# Side-chain replacements in a nanobody against a Fels-1 prophage protein

The target, a Fels-1 prophage protein: MSTELKQKLIALLEEQFIRSDDKVTFDYVMQRKIKSLGYHLQRNFAISLSGRRRGFIDCLVTTPDGQRCAIEVDKKSPRKRSLMKLADLPADMSGFVLLRDGKHPLRYVENGVDVIRATKFKQ

The starting nanobody: QLQLVESGGGLVQAGGSLRLSCTASGSTFLMGWFRQGPGKEREFVASIFVDTGAKYYVDSVKGRFTISRDNAKNTLYLQMNSLKSEDTAVYYCAAHPDDPYLFRLHWGKGTRVTVSS

In silico complex, binder last:
């Protein structure tokens, strides 16, 4: 189910990152984590939004059995555009914002969208 | 828009073989097979990612089933060997179209496989 995929990705991506302040390095580590589960990752994927608008999703994850989950990667807080795109997803596709940094709660909801903060390596 | 047409189902004795085919009317990036047995929920069987050729199987069919694709014919195959009565199901072809506006898994109408003991 798409809910199961979303929860699995959240658990994976809450885990510690060695480096999370540089977007290029963060994206590389994130890709490796996702691919280690046997999942397919598409970057900068074009989607149709309501009102005939078009947007790009940072990451679109597809499982071998065809489940999909969208991830918007933001720095310290969710961008308005990220929240808008994720709120417009088709009913059978889930999504969340992943924050690379900042002091927001580890998990919370903003404008009906789940927001998750990656945990930096401590030890 | 994307049409998926299955064929190759039938009646076969346990231990026998069948080959299912699925022809897609358009470009895809993921194709696969699901099945629904009597009184059961639809379950994943096998899939192939078109761009990488990576193949995936549910544990119960590993070593017995082989998924493959003919890119020129836009046709997906499932070679099913050493069939068991537990493999009895309607087999559905499924695909994600290679279309930036279509995110839902598309389904064929299914082809019935009956394995007699």
């Amino acid at each position: 189910m798409s809910t199961e995929l979303k929860q699995k990705l959240i658990a994976l991506l809450e885990e510690q990152f060695i480096r999370s302040d540089d977007k290029v390095t963060f994206d590389y580590v994130m890709q490796r984590k996702i691919k280690s589960l046997g999942y397919h990752l598409q970057r900068n994927f074009a989607i149709s939004l309501s009102g005939r608008r078009r947007g790009f999703i940072d990451c679109l994850v597809t499982t071998p059995d065809g489940q999909r989950c969208a991830i918007e990667v933001d720095k310290k807080s969710p961008r308005k555009r990220s929240l808008m795109k994720l709120a417009d997803l088709p009913a059978d596709m889930s999504g969340f914002v992943l924050l690379r940094d900042g002091k927001h709660p580890l998990r919370y909801v903003e404008n009906g969208v789940d927001v998750i903060r990656a945990t930096k390596f401590k030890q | 828009q994307l049409q998926l047409v299955e064929s190759g189902g039938g009646l076969v004795q346990a231990g026998g073989s069948l080959r299912l085919s699925c022809t897609a009317s358009g470009s895809t990036f993921l194709m696969g097979w699901f099945r629904q047995g009597p009184g059961k929920e639809r379950e994943f069987v096998a899939s192939i990612f078109v761009d990488t050729g990576a193949k995936y199987y549910v544990d119960s069919v590993k070593g017995r089933f082989t998924i493959s694709r003919d890119n020129a014919k836009n046709t997906l195959y499932l070679q099913m060997n050493s069939l068991k009565s537990e493999d009895t199901a309607v087999y559905y072809c499924a695909a994600h179209p290679d279309d930036p506006y279509l995110f839902r898994l598309h389904w064929g109408k299914g082809t019935r496989v009956t394995v007699s003991s």

The site centred on the target's Pro64–Asp65 loop and nearby strands bearing His40, Thr62 and Arg68, and extended to a hydrophobic patch around Phe45, Ile47 and Met93. Numbering is sequential along each chain, without an antibody scheme. All structures and binding effects were computed rather than measured, and may be mistaken. Each variant was made from the working design, the best so far.

## Variant 1

The pair p.Asp51Glu + p.His96Tyr brought a large loss of predicted affinity. Binder Asp51 had hydrogen-bonded to target His40, while binder His96 had bonded to the target's Gly66 backbone and lain against its Arg68. No reliable pose emerged, and neither replacement could be singled out.

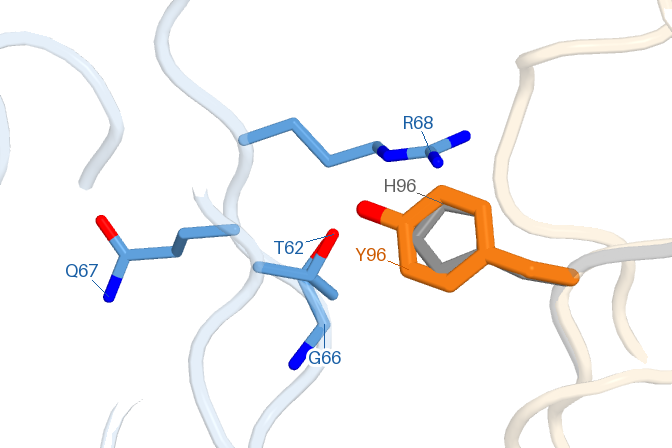
Overlay of p.His96Tyr near target Gly66 and Arg68, with the old side chain gray, the new orange and the target blue. In every panel, a dashed line is a polar contact in that particular model; the discussion ignores those that don't recur across predictions.

## Variant 2

With p.Phe29Leu, the modelled complex seemed more tightly bound, and this became the working design. The phenylalanine had rested on target Thr62 and Arg68; leucine settled against target His40 and Gln42, and binder Phe49 gained contact with target Thr63. A smaller, branched hydrophobe probably fitted this strand surface better.

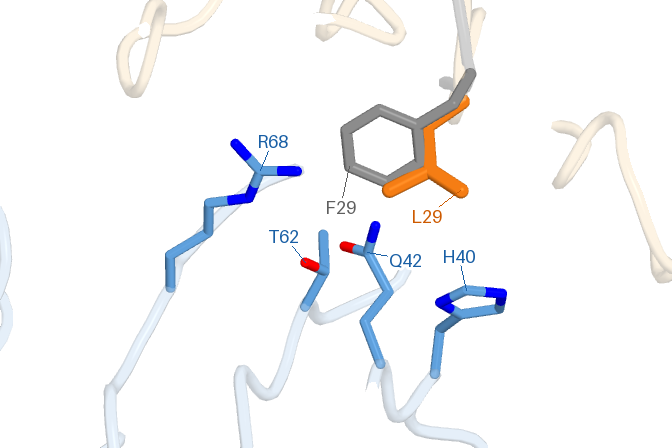
p.Phe29Leu among target His40, Gln42, Thr62 and Arg68.

## Variant 3

Carrying p.Leu29Phe + p.Leu102Asp, the nanobody was predicted to bind far more loosely. It had no convincing pose. Since the first replacement merely restored the starting sequence, the collapse pointed to binder Asp102. Leucine there had only grazed target Arg68, so the contacts offered little explanation.

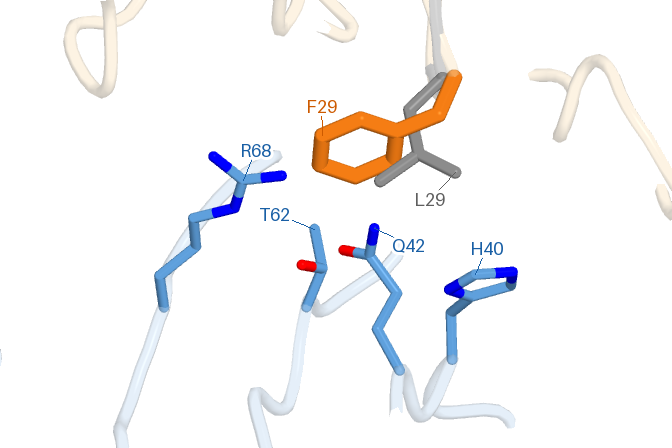
Overlay of p.Leu29Phe near target His40, Gln42 and Arg68.

## Variant 4

The combination p.Leu29Glu + p.Tyr101Ser lowered predicted affinity. The glutamate hydrogen-bonded to target Gln42 and formed a salt bridge with target Arg68. Serine, however, surrendered the tyrosine's packing against target Ile47, Ser48 and Arg54, and its hydrogen bond to that arginine. The new polar contacts apparently could not repay the lost packing.

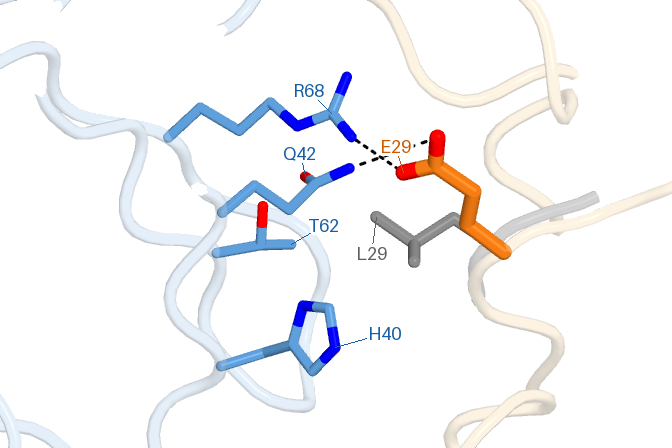
p.Leu29Glu beside target Gln42 and Arg68.

## Variant 5

With p.Asp98Leu, the computed complex seemed far more loosely bound. The binder could not be placed reliably, although its Asp98 had made no lasting target contact. The interface did not explain this; an effect on the binder's loop conformation was one possibility.

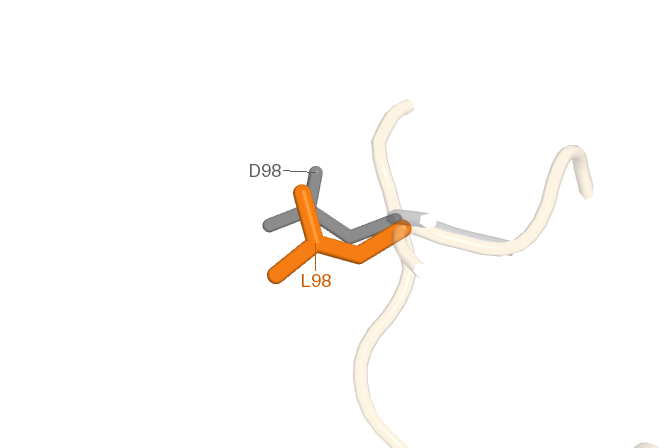
Overlay of p.Asp98Leu, with no target residue near enough to draw.

## Variant 6

The nanobody bearing p.Phe49His + p.Tyr56Asn was expected to bind much more weakly. Binder Phe49 had covered target His40, Thr62, Thr63 and Pro64, and binder Tyr56 had lain against target Gly38 and Pro64. No dependable pose remained, perhaps because smaller, polar groups could not replace two aromatic faces around a proline.

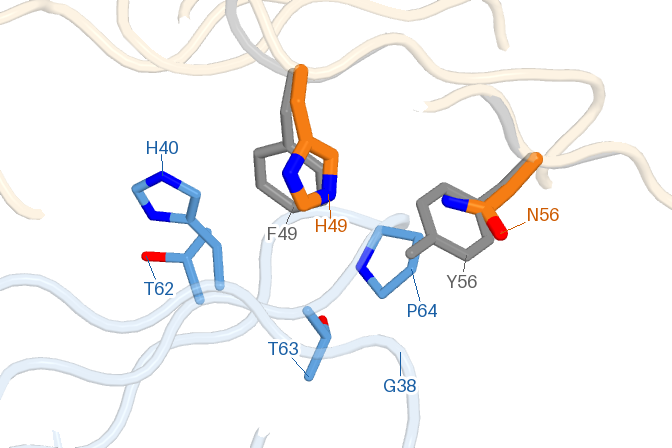
Overlay of p.Phe49His + p.Tyr56Asn around target Gly38, His40 and Pro64.

## Variant 7

Alone, p.Tyr56Leu caused a steep fall in predicted affinity. The tyrosine had both packed against the target and hydrogen-bonded to its Gly38 backbone. Leucine, with neither ring nor hydroxyl, left the pose uncertain, suggesting that hydrophobicity was not enough here.

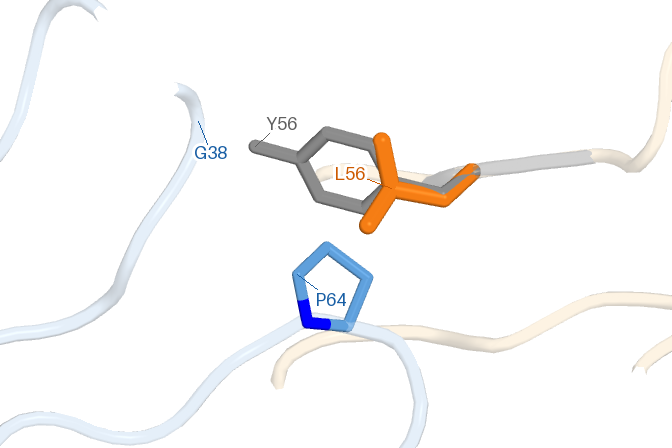
Overlay of p.Tyr56Leu beside target Gly38 and Pro64.

## Variant 8

With p.Leu29Asn + p.Phe49Gln + p.His96Gln, the modelled complex seemed much looser. Amides replaced side chains that had covered the target from His40 and Gln42 across to Gly66 and Arg68, and no trustworthy pose resulted. Burying amides carries a desolvation cost, which may have contributed.

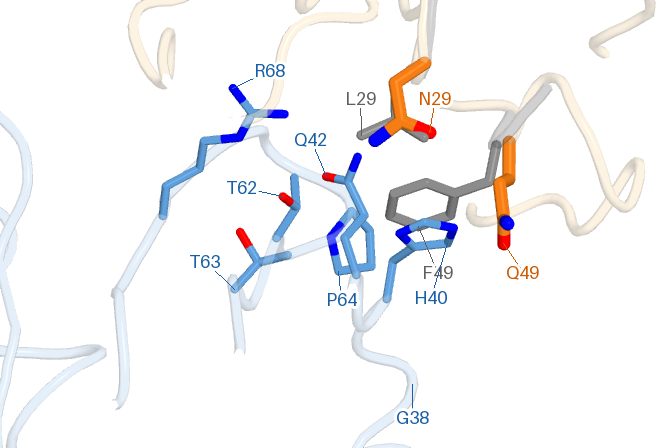
Overlay of p.Leu29Asn + p.Phe49Gln near target His40, Gln42 and Pro64.

## Variant 9

Given p.Asp98Leu + p.Pro100Ser + p.Phe103Leu, the nanobody was predicted to bind more tightly, and all three were carried forward. Binder Leu103 kept the contacts with target Phe45, Ile47 and Met93 and traded target Pro90 for Leu60. Its backbone hydrogen-bonded to target Arg68, which also gained a bond from binder His96.

Binder Leu98 and Ser100 only brushed the surface, whereas the proline had rested on target Ala46. No single replacement could be credited, but p.Asp98Leu, so damaging alone, was tolerated in this company.

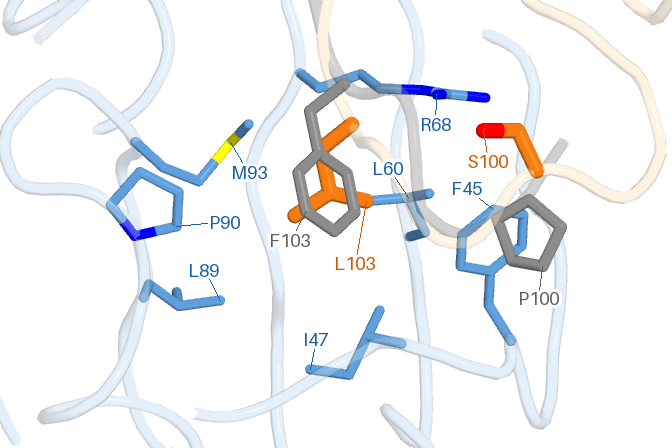
p.Pro100Ser + p.Phe103Leu near target Phe45, Ile47, Leu60, Arg68 and Met93.

## Variant 10

The pair p.Asp51Glu + p.Leu103Pro raised predicted affinity and entered the working design. The glutamate preserved the hydrogen bond to target His40. The proline sat against target Asp92 and Met93 but, lacking an amide hydrogen, could not donate a backbone bond. Target Arg68 lost its bonds to binder positions 96 and 103 and gained one to the backbone of binder Ser100.

Binder Tyr101 now reached target Phe45 and bonded to the target's Ser48 backbone. The gain may have reflected this reseating of the loop, although neither replacement was tested alone.

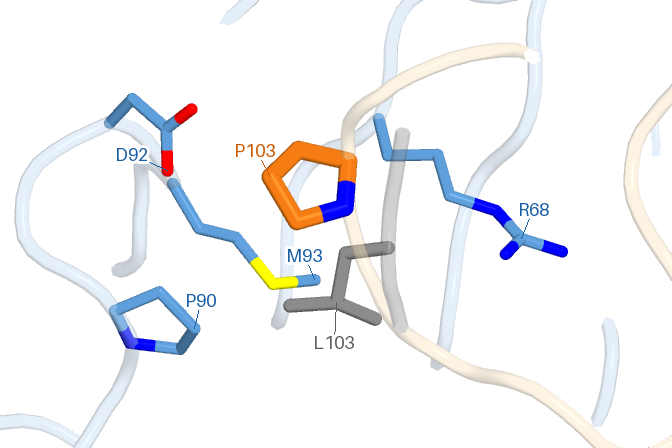
Overlay of p.Leu103Pro near target Arg68, Asp92 and Met93.

## Variant 11

With p.Ser100Pro + p.Tyr101Ser + p.Pro103Thr, the computed complex seemed far less tightly bound. The new proline met target Phe45, and the threonine met target Ile47 and Met93, its backbone bonding to target Arg68. Binder Ser101 scarcely reached the surface, so losing the tyrosine's packing against target Phe45, Ile47 and Leu89 plausibly contributed.

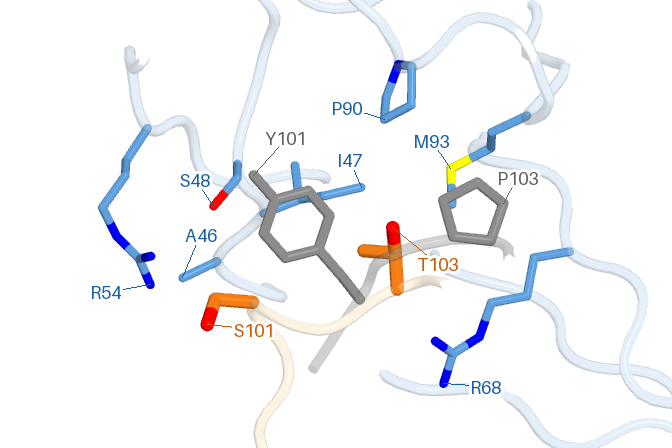
Overlay of p.Tyr101Ser + p.Pro103Thr near target Ile47, Ser48, Arg68 and Met93.

## Variant 12

Carrying p.His96Asp + p.Tyr101Met + p.Pro103Lys, the nanobody was expected to bind far more loosely. These replacements removed the side chains bonded to the target backbone at Gly66 and Ser48 and introduced charges at packed positions. Either could have hurt, but there was no credible pose to inspect.

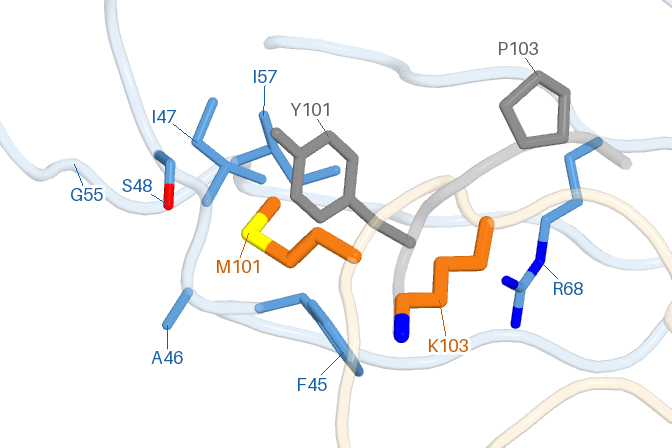
Overlay of p.Tyr101Met + p.Pro103Lys near target Phe45, Ile47 and Arg68.

## Variant 13

Together, p.Ser47Thr + p.Glu51Gly sharply reduced predicted affinity. The serine had hydrogen-bonded to the target's Pro64 backbone and the glutamate to its His40; afterwards the pose was unresolved. Threonine's extra methyl may have crowded the target loop, while glycine offered the histidine no side chain.

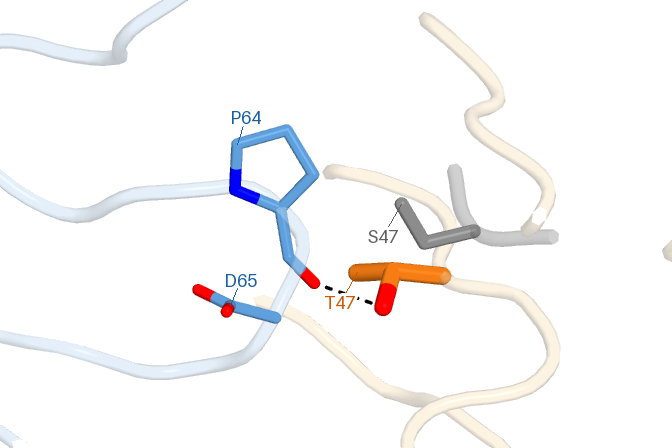
p.Ser47Thr beside target Pro64 and Asp65.

## Variant 14

With p.His96Ser, the modelled complex seemed much more loosely bound. Serine lost the hydrogen bond and packing at target Gly66 and only skimmed target Arg68. Binder Leu30 gained contact with target Pro64, but binder Tyr101 lost its bond to target Ser48 and its contact with target Leu89. The histidine probably helped position the binder's loop.

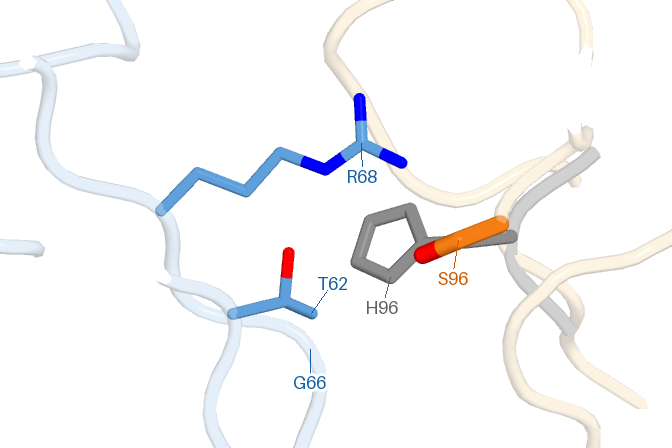
p.His96Ser beside target Thr62, Gly66 and Arg68.

## Variant 15

The nanobody with p.Phe49His + p.Tyr56Trp was predicted to bind far more weakly. Both positions flanking target Pro64 stayed aromatic, yet no reliable pose was found. Histidine may have been too polar, or tryptophan too bulky and unable to reproduce the bond to target Gly38.

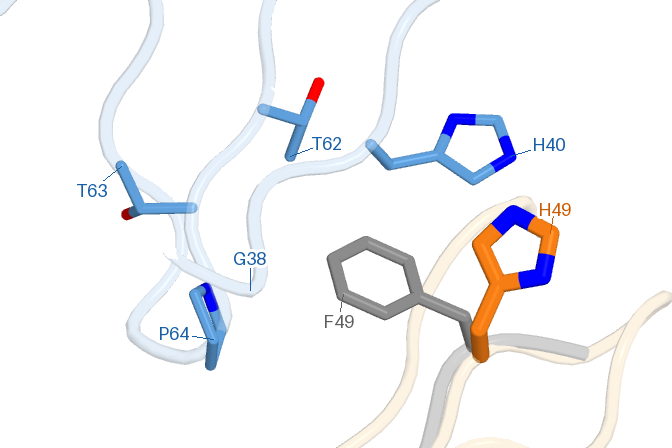
Overlay of p.Phe49His near target His40, Thr62 and Pro64.

## Variant 16

The pair p.Ser100Arg + p.Tyr101Leu gave a loss of predicted affinity. The leucine nestled among target Phe45, Ile47, Leu60 and Met93, while binder Pro103 and Arg104 added packing against target Pro90 and Asp92, respectively. But the new arginine made only glancing contact, and both replaced positions lost their hydrogen bonds, to target Arg68 and Ser48. Packing apparently did not compensate.

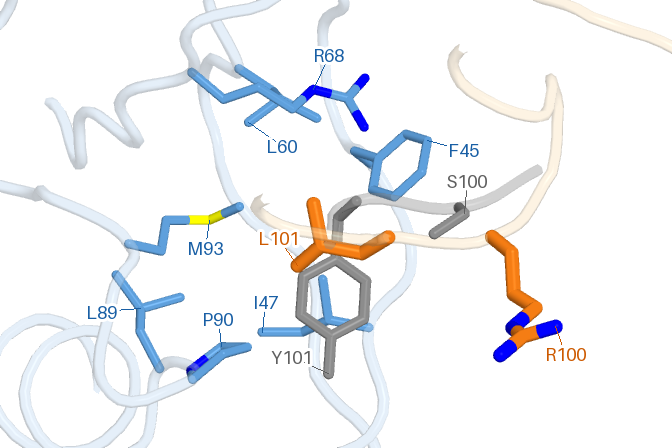
p.Ser100Arg + p.Tyr101Leu among target Phe45, Ile47, Leu60, Arg68 and Met93.

## What the predictions favor

Variant 10 ranked best overall, with a confidently modelled interface and far better predicted binding than the start. It carried p.Phe29Leu + p.Asp51Glu + p.Asp98Leu + p.Pro100Ser + p.Phe103Pro.

Its sequence: QLQLVESGGGLVQAGGSLRLSCTASGSTLLMGWFRQGPGKEREFVASIFVETGAKYYVDSVKGRFTISRDNAKNTLYLQMNSLKSEDTAVYYCAAHPLDSYLPRLHWGKGTRVTVSS

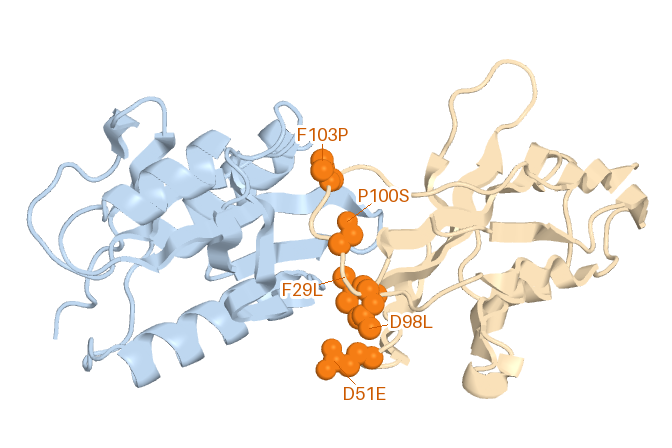
The final complex, target pale blue and binder pale orange, with side chains that differ from the start as orange spheres.

Around the target's Pro64 loop, the predictions favored aromatic packing with hydrogen bonds to the target backbone. Binder Phe49 and Tyr56 supplied rings, alongside the unvaried Phe34 and Phe44, while binder Ser47, Tyr56 and His96 supplied the bonds. Beside target His40, the preferred design had leucine at binder position 29 and an acidic side chain at 51.

At the hydrophobic patch, the favored arrangement had binder Tyr101 both packing and hydrogen-bonding, binder Pro103 against target Met93, the binder backbone at 100 and 102 holding target Arg68, and binder Arg104 paired with target Asp92.

The predictions argued most directly against shrinking binder Tyr56 or His96, putting aspartate at 102, or introducing Leu98 alone. Polar replacements at 29 or 49 and removal of Tyr101 also fared poorly, though these were only tried alongside other changes.